Nanobody variants against a STAS domain-containing protein

Target, a STAS domain-containing protein: MPLFRHHRRRSGPVPSSGREVVRLRGDLDARTVGRTGRHLLRMIEKGPDVLEVDLTELRHLSPVGCAAFFTAVRAARVRGTRLIITHPSDQARTAMRQIGLTYALTRWETGTR

Starting nanobody, numbered sequentially rather than by an antibody scheme: EVQLVESGGGVVQPGRSLRLSCAASGFTISRFLMHWVRQAPGKGLEWIGNINPGGVKNYNPSLKSLVTISRDDSTNTLYLQMNSLRAEDTAIYYCARFGPEDGEPDDEEDKPYWGKGTLVTVSS

Here is the predicted structure of the unmutated complex.
Amino acid sequence: MPLFRHHRRRSGPVPSSGREVVRLRGDLDARTVGRTGRHLLRMIEKGPDVLEVDLTELRHLSPVGCAAFFTAVRAARVRGTRLIITHPSDQARTAMRQIGLTYALTRWETGTR
Amino acid sequence: EVQLVESGGGVVQPGRSLRLSCAASGFTISRFLMHWVRQAPGKGLEWIGNINPGGVKNYNPSLKSLVTISRDDSTNTLYLQMNSLRAEDTAIYYCARFGPEDGEPDDEEDKPYWGKGTLVTVSS
């Protein structure tokens, strides 16, 4: 048997079926941070290639609420999942910068500009 | 190489205080937003608080009265002081570095780093 794994099983483009989307709604703050973090963890444990966290319907994101993304960031790193946060409001972007989540701020593939 | 090493955990009795340390190497701790996070047995990660480069601290409101975060820039060390410990404070405690407060996405400095954690057991 070869002593290392080949990557040729994935030589073509990866189908979008390895992409999961979680849409957050309402407020992400001290009252909701725990359950949001657990929800993101469960989604990452499914083993997607990409987890998109869509903030389009999120009305407010506090700096404390950003801690839900710590669970996601850590779990995604362990699993090899690429974590993407999309459609943050200006308010949400400010909160994420305060907490240092800038690497998770990726330009979304649509709606940018 | 970036490393974070937590220490100071152990078995303590309820009502006691404990101070945890996080020794950082491979970067200047005062340039980054530094966090304390914990994980109780069978639970998800719980954010405790952070300290930014300017020394401004933010805390999880449910823990605010019990914890204090500080930083010693001369020793490149982050601290967590915990008071009036309870059984529910039993957890593995981690420090974490996220990117610079003003950093751009995909910069090497934006990558998150975590320590291996230090176990605190509050037991009578």
């Amino acid at each position: 048997m070869p002593l290392f794994r080949h990557h040729r099983r994935r030589s073509g483009p990866v189908p979008s079926s390895g992409r999961e989307v979680v849409r957050l709604r309402g407020d992400l703050d001290a009252r909701t941070v725990g359950r949001t973090g657990r929800h993101l963890l469960r989604m990452i444990e499914k083993g997607p290639d990409v987890l998109e966290v869509d903030l389009t319907e999120l009305r407010h994101l506090s700096p404390v609420g950003c801690a839900a993304f710590f669970t996601a960031v850590r779990a995604a790193r362990v699993r090899g999942t690429r974590l993407i946060i999309t459609h943050p409001s200006d308010q949400a972007r400010t909160a994420m910068r305060q907490i240092g989540l800038t690497y998770a701020l990726t330009r979304w593939e649509t709606g940018t500009r | 190489e970036v490393q974070l090493v937590e220490s100071g955990g152990g078995v303590v009795q309820p009502g006691r205080s404990l101070r945890l340390s996080c020794a950082a190497s491979g970067f200047t701790i005062s340039r980054f937003l530094m966090h304390w996070v914990r994980q109780a047995p069978g639970k998800g990660l719980e954010w405790i608080g952070n300290i930014n480069p300017g020394g401004v601290k933010n805390y999880n409101p449910s823990l605010k009265s019990l914890v204090t975060i500080s930083r010693d820039d001369s020793t490149n060390t982050l601290y967590l002081q915990m008071n009036s410990l309870r059984a529910e404070d039993t957890a593995i405690y981690y420090c974490a570095r996220f990117g610079p407060e003003d950093g751009e996405p995909d910069d090497e400095e934006d990558k998150p780093y975590w320590g291996k954690g230090t176990l605190v057991t509050v037991s009578s």

Every structure and binding effect described here is a computational prediction, not a measurement.

Round 1. In the binder's CDR3, Phe98 rests against target Phe70, Gly100 and Leu101, while Gly99 grazes target Gly100. What does F98I+G99I do?

Result: The variant is a poorer predicted binder than the start, which remains the running best. It has no reliable pose. Losing the aromatic ring or crowding the loop with branched side chains could be responsible.

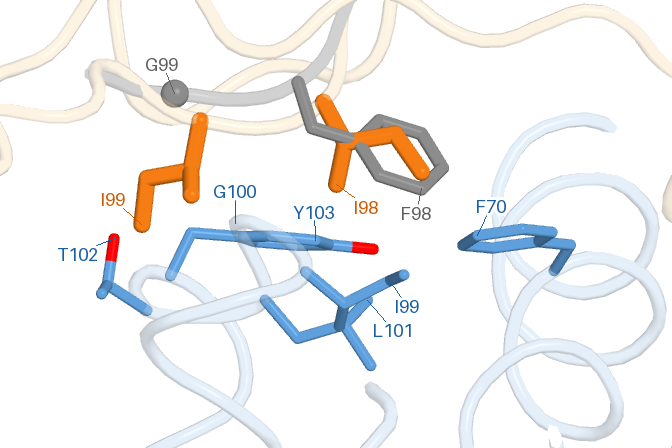
F98I+G99I near target Phe70, Gly100 and Leu101, with old side chains gray, new ones orange and target residues blue. These views use one predicted model apiece and draw its polar contacts as dashes; the text counts only contacts that most of the models share.

Round 2. Binder Asn50, in CDR2, brushes target Ile99. Pro112, in CDR3, lies against target Val73 and Tyr103, and its backbone hydrogen-bonds to Arg77. How does N50R+P112A fare?

Result: It is less likely to bind, by the model, and cannot be placed with confidence. Arginine may be too bulky or alanine too small, but their effects cannot be separated.

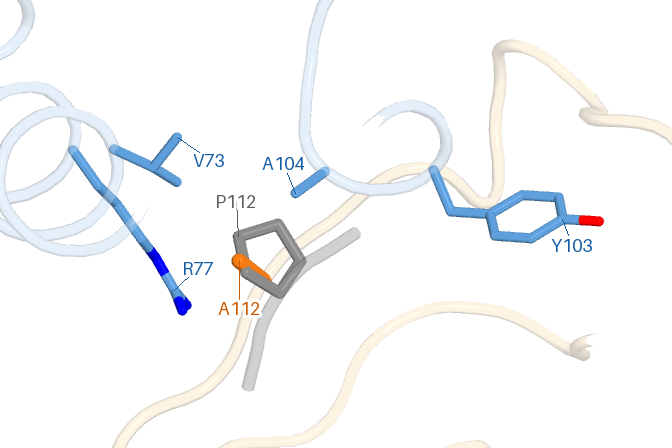
P112A beside target Val73, Arg77 and Tyr103.

Round 3. Binder Pro100, in CDR3, makes no lasting contact with the target. What follows from P100L?

Result: A weaker binder is expected, with an uncertain pose. No direct contact explains this, though proline's ring may help shape the loop.

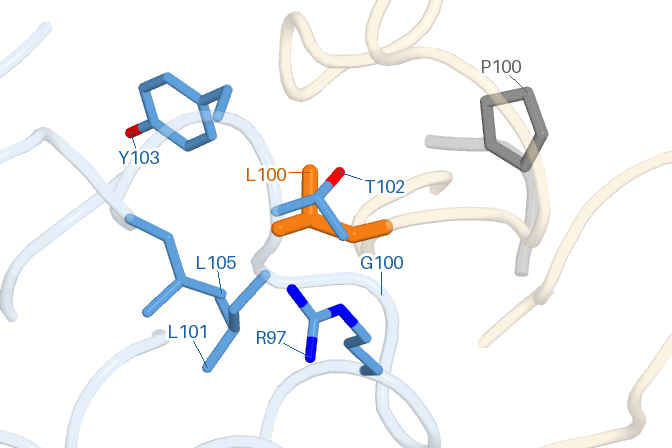
P100L near target Arg97, Thr102 and Tyr103.

Round 4. Binder Leu33, in CDR1, leans on target Ile99, and binder Gly99 skims target Gly100. What is the effect of L33E+G99K?

Result: The pair gives a poorer predicted binder with no dependable pose. Either mutation may place a charge against a nonpolar surface, where shedding water is costly.

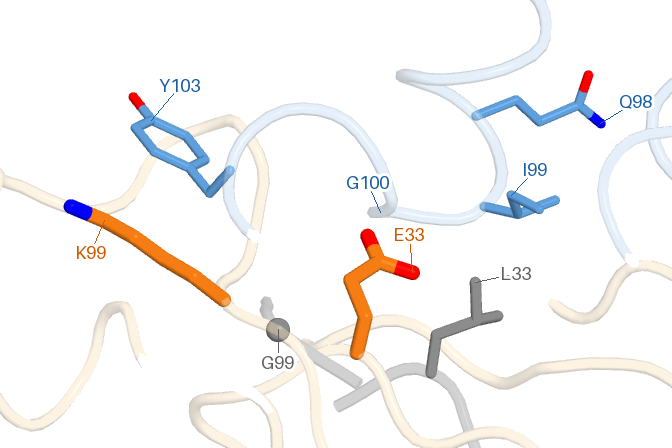
L33E+G99K near target Ile99 and Gly100.

Round 5. The ring of binder Phe98 meets target Phe70, Gly100 and Leu101. How does F98R compare?

Result: By the model, binding is less likely, and no clear pose emerges. A charged, flexible arginine probably suits this hydrophobic patch poorly.

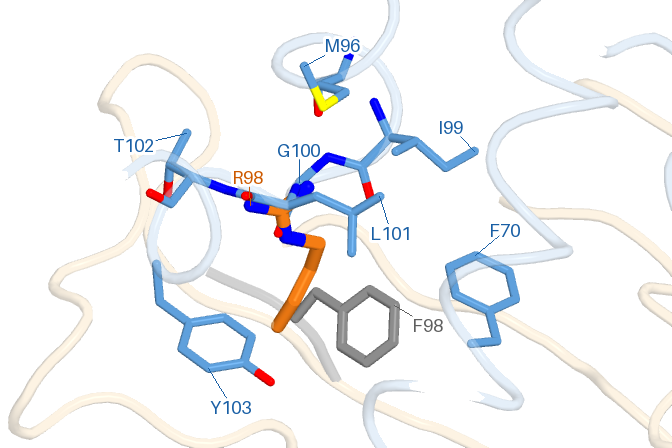
F98R among target Phe70, Gly100 and Leu101.

Round 6. Binder Pro105, in CDR3, has only a glancing contact with target Tyr103. What happens with P105A?

Result: Predicted binding is about the same, and the mutation is not kept. Alanine makes no steady contact. Binder Asn58 now meets target Gln98, while binder Leu33 and Asp110 leave target Ile99 and Tyr103, respectively. These shifts may offset one another.

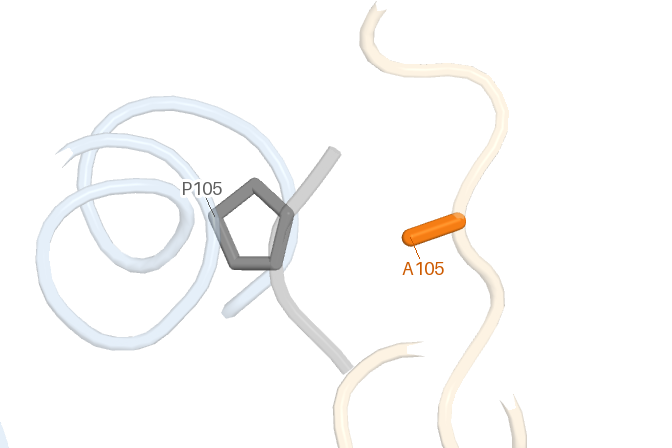
P105A, with no target residue close enough to be drawn.

Round 7. Binder Pro112 sits against target Val73 and Tyr103, with a backbone hydrogen bond to Arg77. What does P112D do?

Result: The variant is expected to be a weaker binder, and its placement is uncertain. Aspartate might seem a partner for target Arg77, but the site probably favors proline's nonpolar ring and constrained backbone.

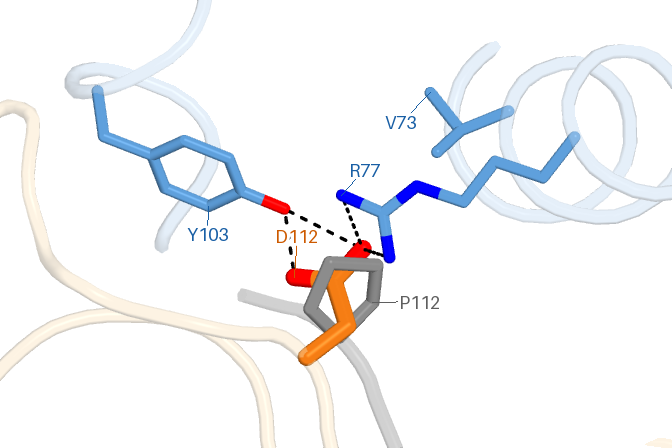
P112D beside target Val73, Arg77 and Tyr103.

Round 8. Binder Tyr113, at the end of CDR3, lightly touches target Arg77. How does Y113P fare?

Result: It is a poorer predicted binder, without a trustworthy pose. Proline may distort the backbone between binder Pro112 and Trp114, both of which contact the target.

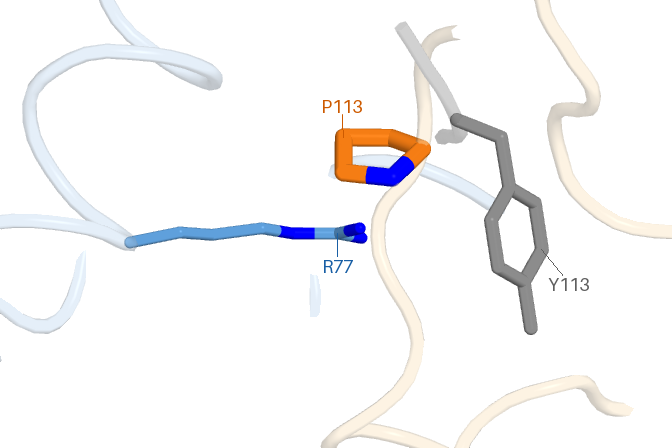
Y113P beside target Arg77.

Round 9. Binder Gly99 grazes target Gly100, while binder Pro100 has no steady partner. What comes of G99S+P100T?

Result: This variant is less likely to bind, by the model, and its pose is unresolved. Losing proline's constraint would fit round 3, although the serine may also contribute.

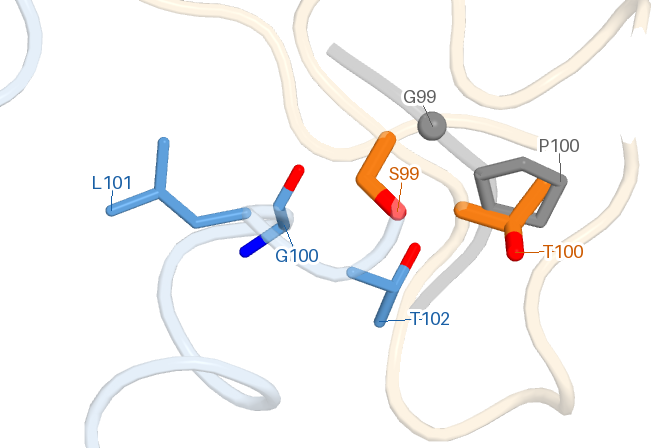
G99S+P100T near target Gly100, Leu101 and Thr102.

Round 10. Binder Pro105 just reaches target Tyr103. What does the much larger side chain of P105W do?

Result: The variant is expected to bind about as well, so the start remains the running best. Tryptophan lies against target Arg107, with no evident benefit. Since alanine is also tolerated, size seems to matter little here.

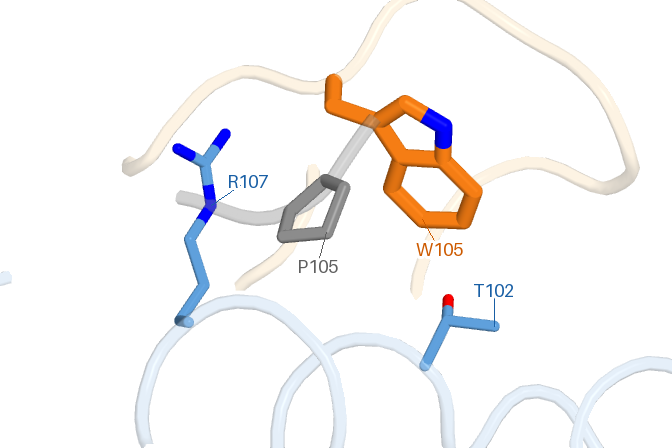
P105W near target Thr102 and Arg107.

Round 11. In the binder's CDR3, Glu101 brushes target Arg97 and Gln98, and Gly103 has no lasting contact. How does E101R+G103I compare?

Result: It is a poorer predicted binder and has no reliable pose. The new arginine may repel target Arg97, but the isoleucine cannot be ruled out as the cause.

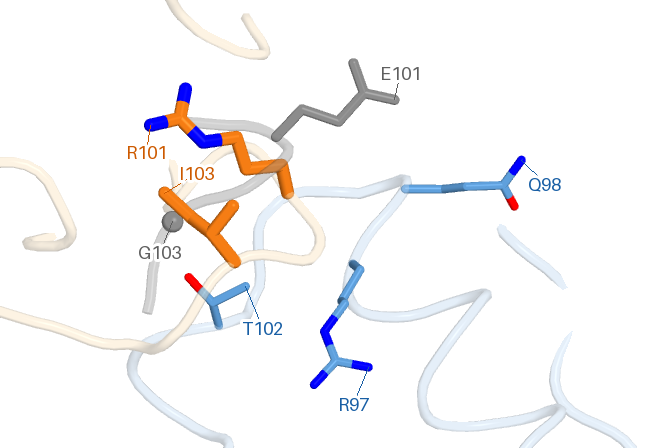
E101R+G103I near target Arg97, Gln98 and Thr102.

Round 12. Binder Gly103 has no steady partner on the target. What is the effect of G103R?

Result: The variant is a far better predicted binder and becomes the running best. Arginine only skims target Tyr103. Binder Glu101 now settles against target Arg97, while binder Tyr94 and Phe98 lose their packing with target Arg74 and Leu101, respectively. These contacts hardly explain so large a gain; arginine may help organize the binder's very acidic loop.

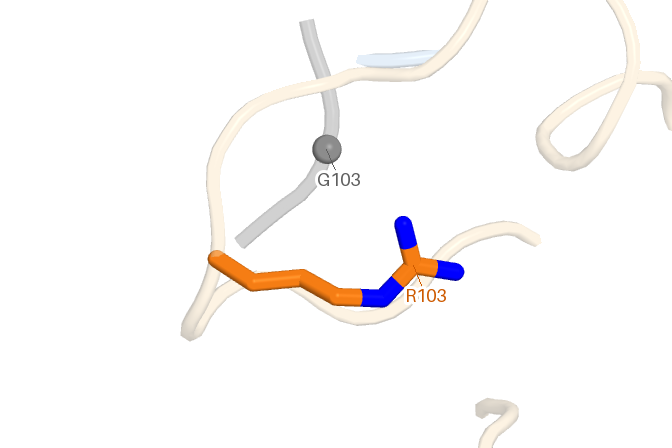
G103R, with no target residue near enough to be shown.

Round 13. The backbone of binder Asp106, in CDR3, hydrogen-bonds to target Arg107. What happens when D106R is added?

Result: By the model, binding is about as likely, and the mutation is not kept. Arginine holds no steady contact, which suggests that the lost hydrogen bond contributes little.

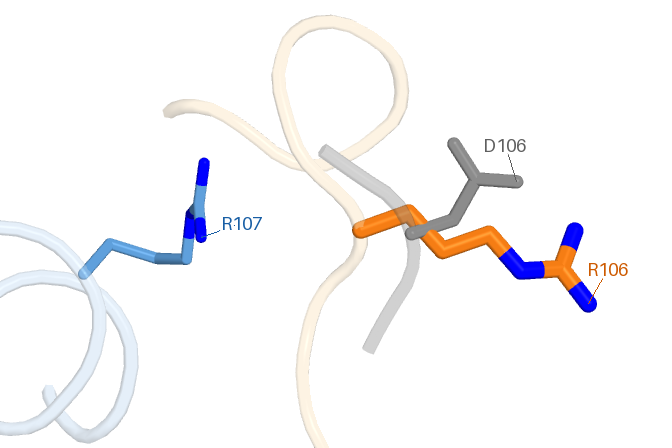
D106R near target Arg107.

Round 14. In the binder's CDR3, Glu104 has no consistent contact and Asp110 grazes target Arg107. What does E104Q+D110N do?

Result: This variant is expected to be a stronger binder, and both mutations join G103R in the running best. Binder Gln104 brushes target Tyr103, binder Asn110 rests against that same ring, and binder Phe98 regains target Leu101. Neutral amides may sit beside the tyrosine more easily than carboxylates do, though neither mutation can be credited alone.

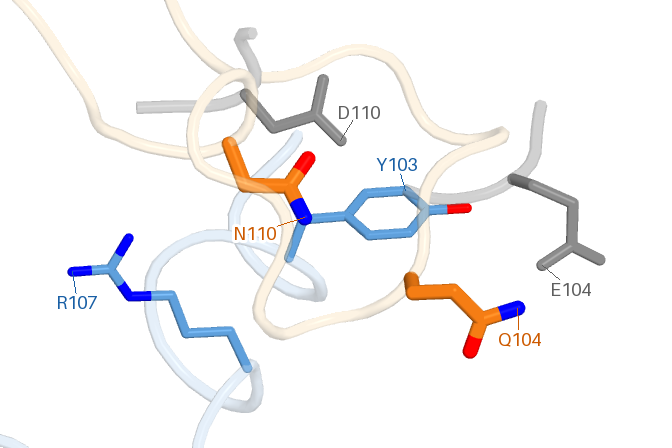
E104Q+D110N near target Tyr103 and Arg107.

Round 15. Binder Arg103 skims target Tyr103, and binder Asn110 lies against it. How does R103E+N110D fare?

Result: It is a far poorer predicted binder. Binder Glu103 forms a salt bridge with target Arg97 and a backbone hydrogen bond to target Tyr103, and binder Asp110 forms a salt bridge with target Arg107. Binder Tyr94 regains packing with target Arg74, but binder Pro112 loses target Val73. Exposed salt bridges often add little, and repulsion within the acidic loop may outweigh them.

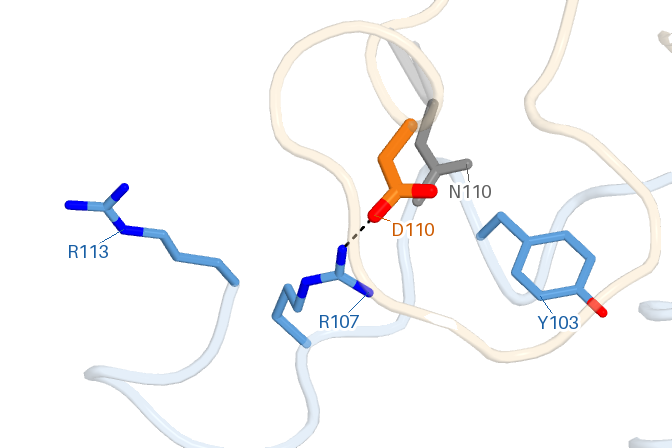
N110D near target Tyr103, Arg107 and Arg113.

Round 16. In the running best, Phe98 nestles against target Phe70, Gly100, Leu101 and Ala104. What follows from F98L?

Result: The variant is far less likely to bind, by the model. Leucine keeps only target Phe70, and the pose shifts. Binder Leu45 and Tyr94 gain packing with target Thr71 and Arg74, respectively, while binder Glu101 loses its backbone hydrogen bond to target Tyr103. Hydrophobicity alone seems insufficient without the ring's breadth.

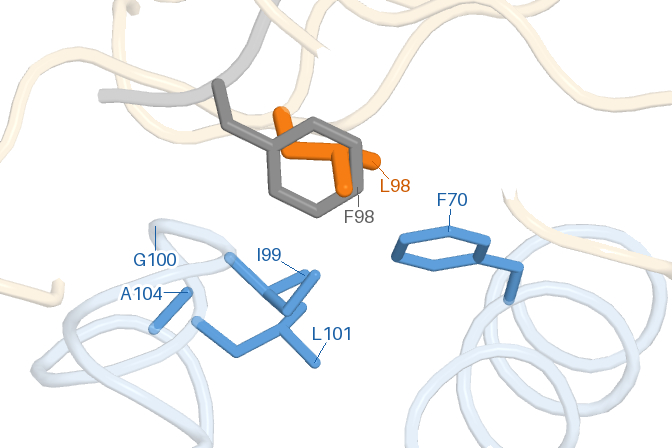
F98L among target Phe70, Gly100, Leu101 and Ala104.

Round 17. Binder Phe98 covers that same patch of target Phe70, Gly100, Leu101 and Ala104. What about F98S?

Result: A much weaker binder is expected. Serine touches target Gly100 and hydrogen-bonds to the backbone of target Ile99. Binder Glu101 gains hydrogen bonds to the target backbone, but binder His35 and Asn50 lose theirs, and binder Trp47 leaves target Pro63. The new polar contacts apparently cannot replace the ring's packing.

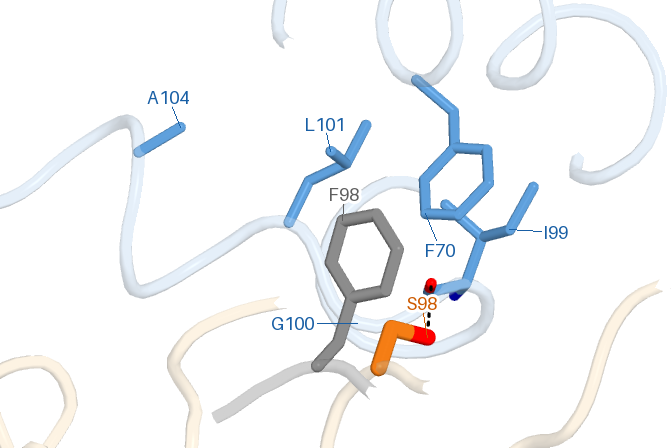
F98S among target Phe70, Ile99 and Gly100.

Round 18. Binder Pro100 now lightly touches target Tyr103. What does P100G do?

Result: It gives a poorer predicted binder, and glycine makes no lasting contact. Together with the leucine and threonine variants, this suggests that proline's backbone constraint matters more than side-chain size.

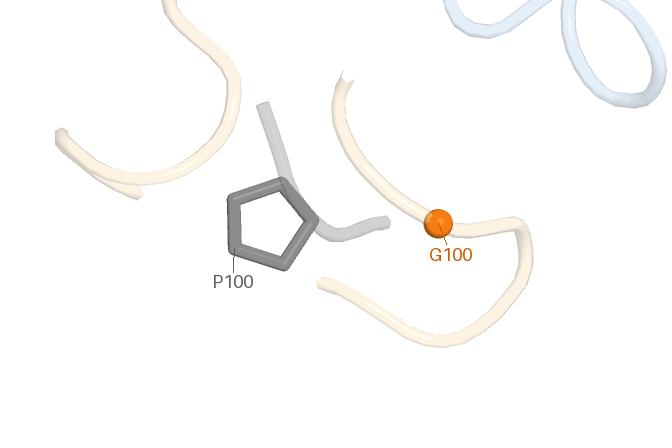
P100G, with no target residue within drawing range.

Round 19. In the running best, Gly99 grazes target Tyr103. How does G99P compare?

Result: The variant is more likely to bind, by the model, and becomes the running best. Binder Pro99, Phe98 and Pro112 all gain packing against target Tyr103. Binder Asn110 loses its packing there and Glu101 its backbone hydrogen bond, while Phe98 leaves target Leu101. Proline may both stiffen the loop and offer the tyrosine a compact nonpolar surface. Isoleucine, lysine and serine lack that constraint, though each appears here only alongside another mutation.

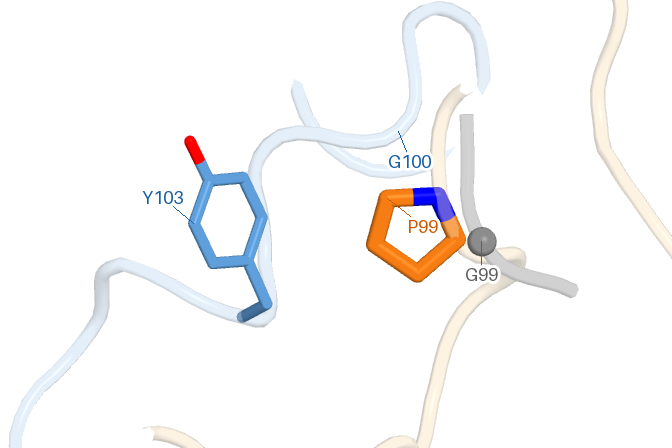
G99P beside target Gly100 and Tyr103.

The best design overall carries G99P+G103R+E104Q+D110N. It is a far better predicted binder than the start, and its interface is modelled with confidence.

Final sequence: EVQLVESGGGVVQPGRSLRLSCAASGFTISRFLMHWVRQAPGKGLEWIGNINPGGVKNYNPSLKSLVTISRDDSTNTLYLQMNSLRAEDTAIYYCARFPPEDRQPDDEENKPYWGKGTLVTVSS

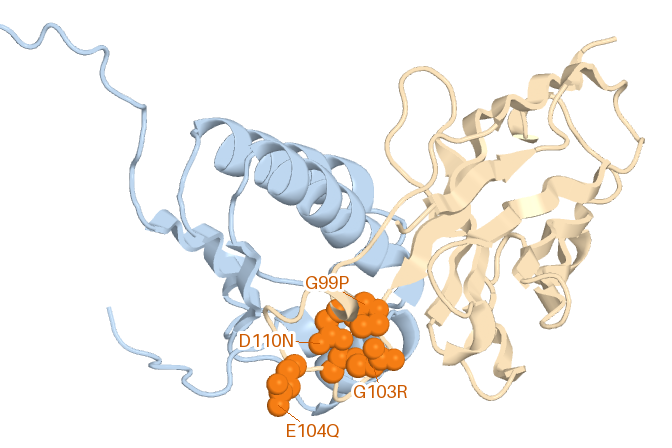
The final complex, with the target pale blue, the binder pale orange and the side chains that differ from the start as orange spheres.

The predictions favor a binder that covers the target's helical surface around Phe70 and Ile99 with aromatic and nonpolar side chains. The binder's framework residues Val37, Leu45, Trp47 and Trp114 gather around target Phe70, and its Leu33 and His35 meet target Ile99. Binder His35 and Asn50 add hydrogen bonds to the target backbone. None of these positions is varied alone, so their roles are inferred mainly from the modelled structure.

In the binder's CDR3, the predictions favor phenylalanine at 98 and proline at 99 and 112, all against target Tyr103, with another proline at 100. They also favor arginine at 103 and the neutral pair Gln104 and Asn110, while the retained Glu101 forms a salt bridge with target Arg97. Binder positions 105 and 106 tolerate the replacements tried.

The changes to avoid in the binder are a smaller or charged residue at 98, loss of Pro100 or Pro112, and proline at 113. Charges at 33 and 99 together are also disfavored, as are acids at 103 and 110 together, even though those acids form salt bridges with the target.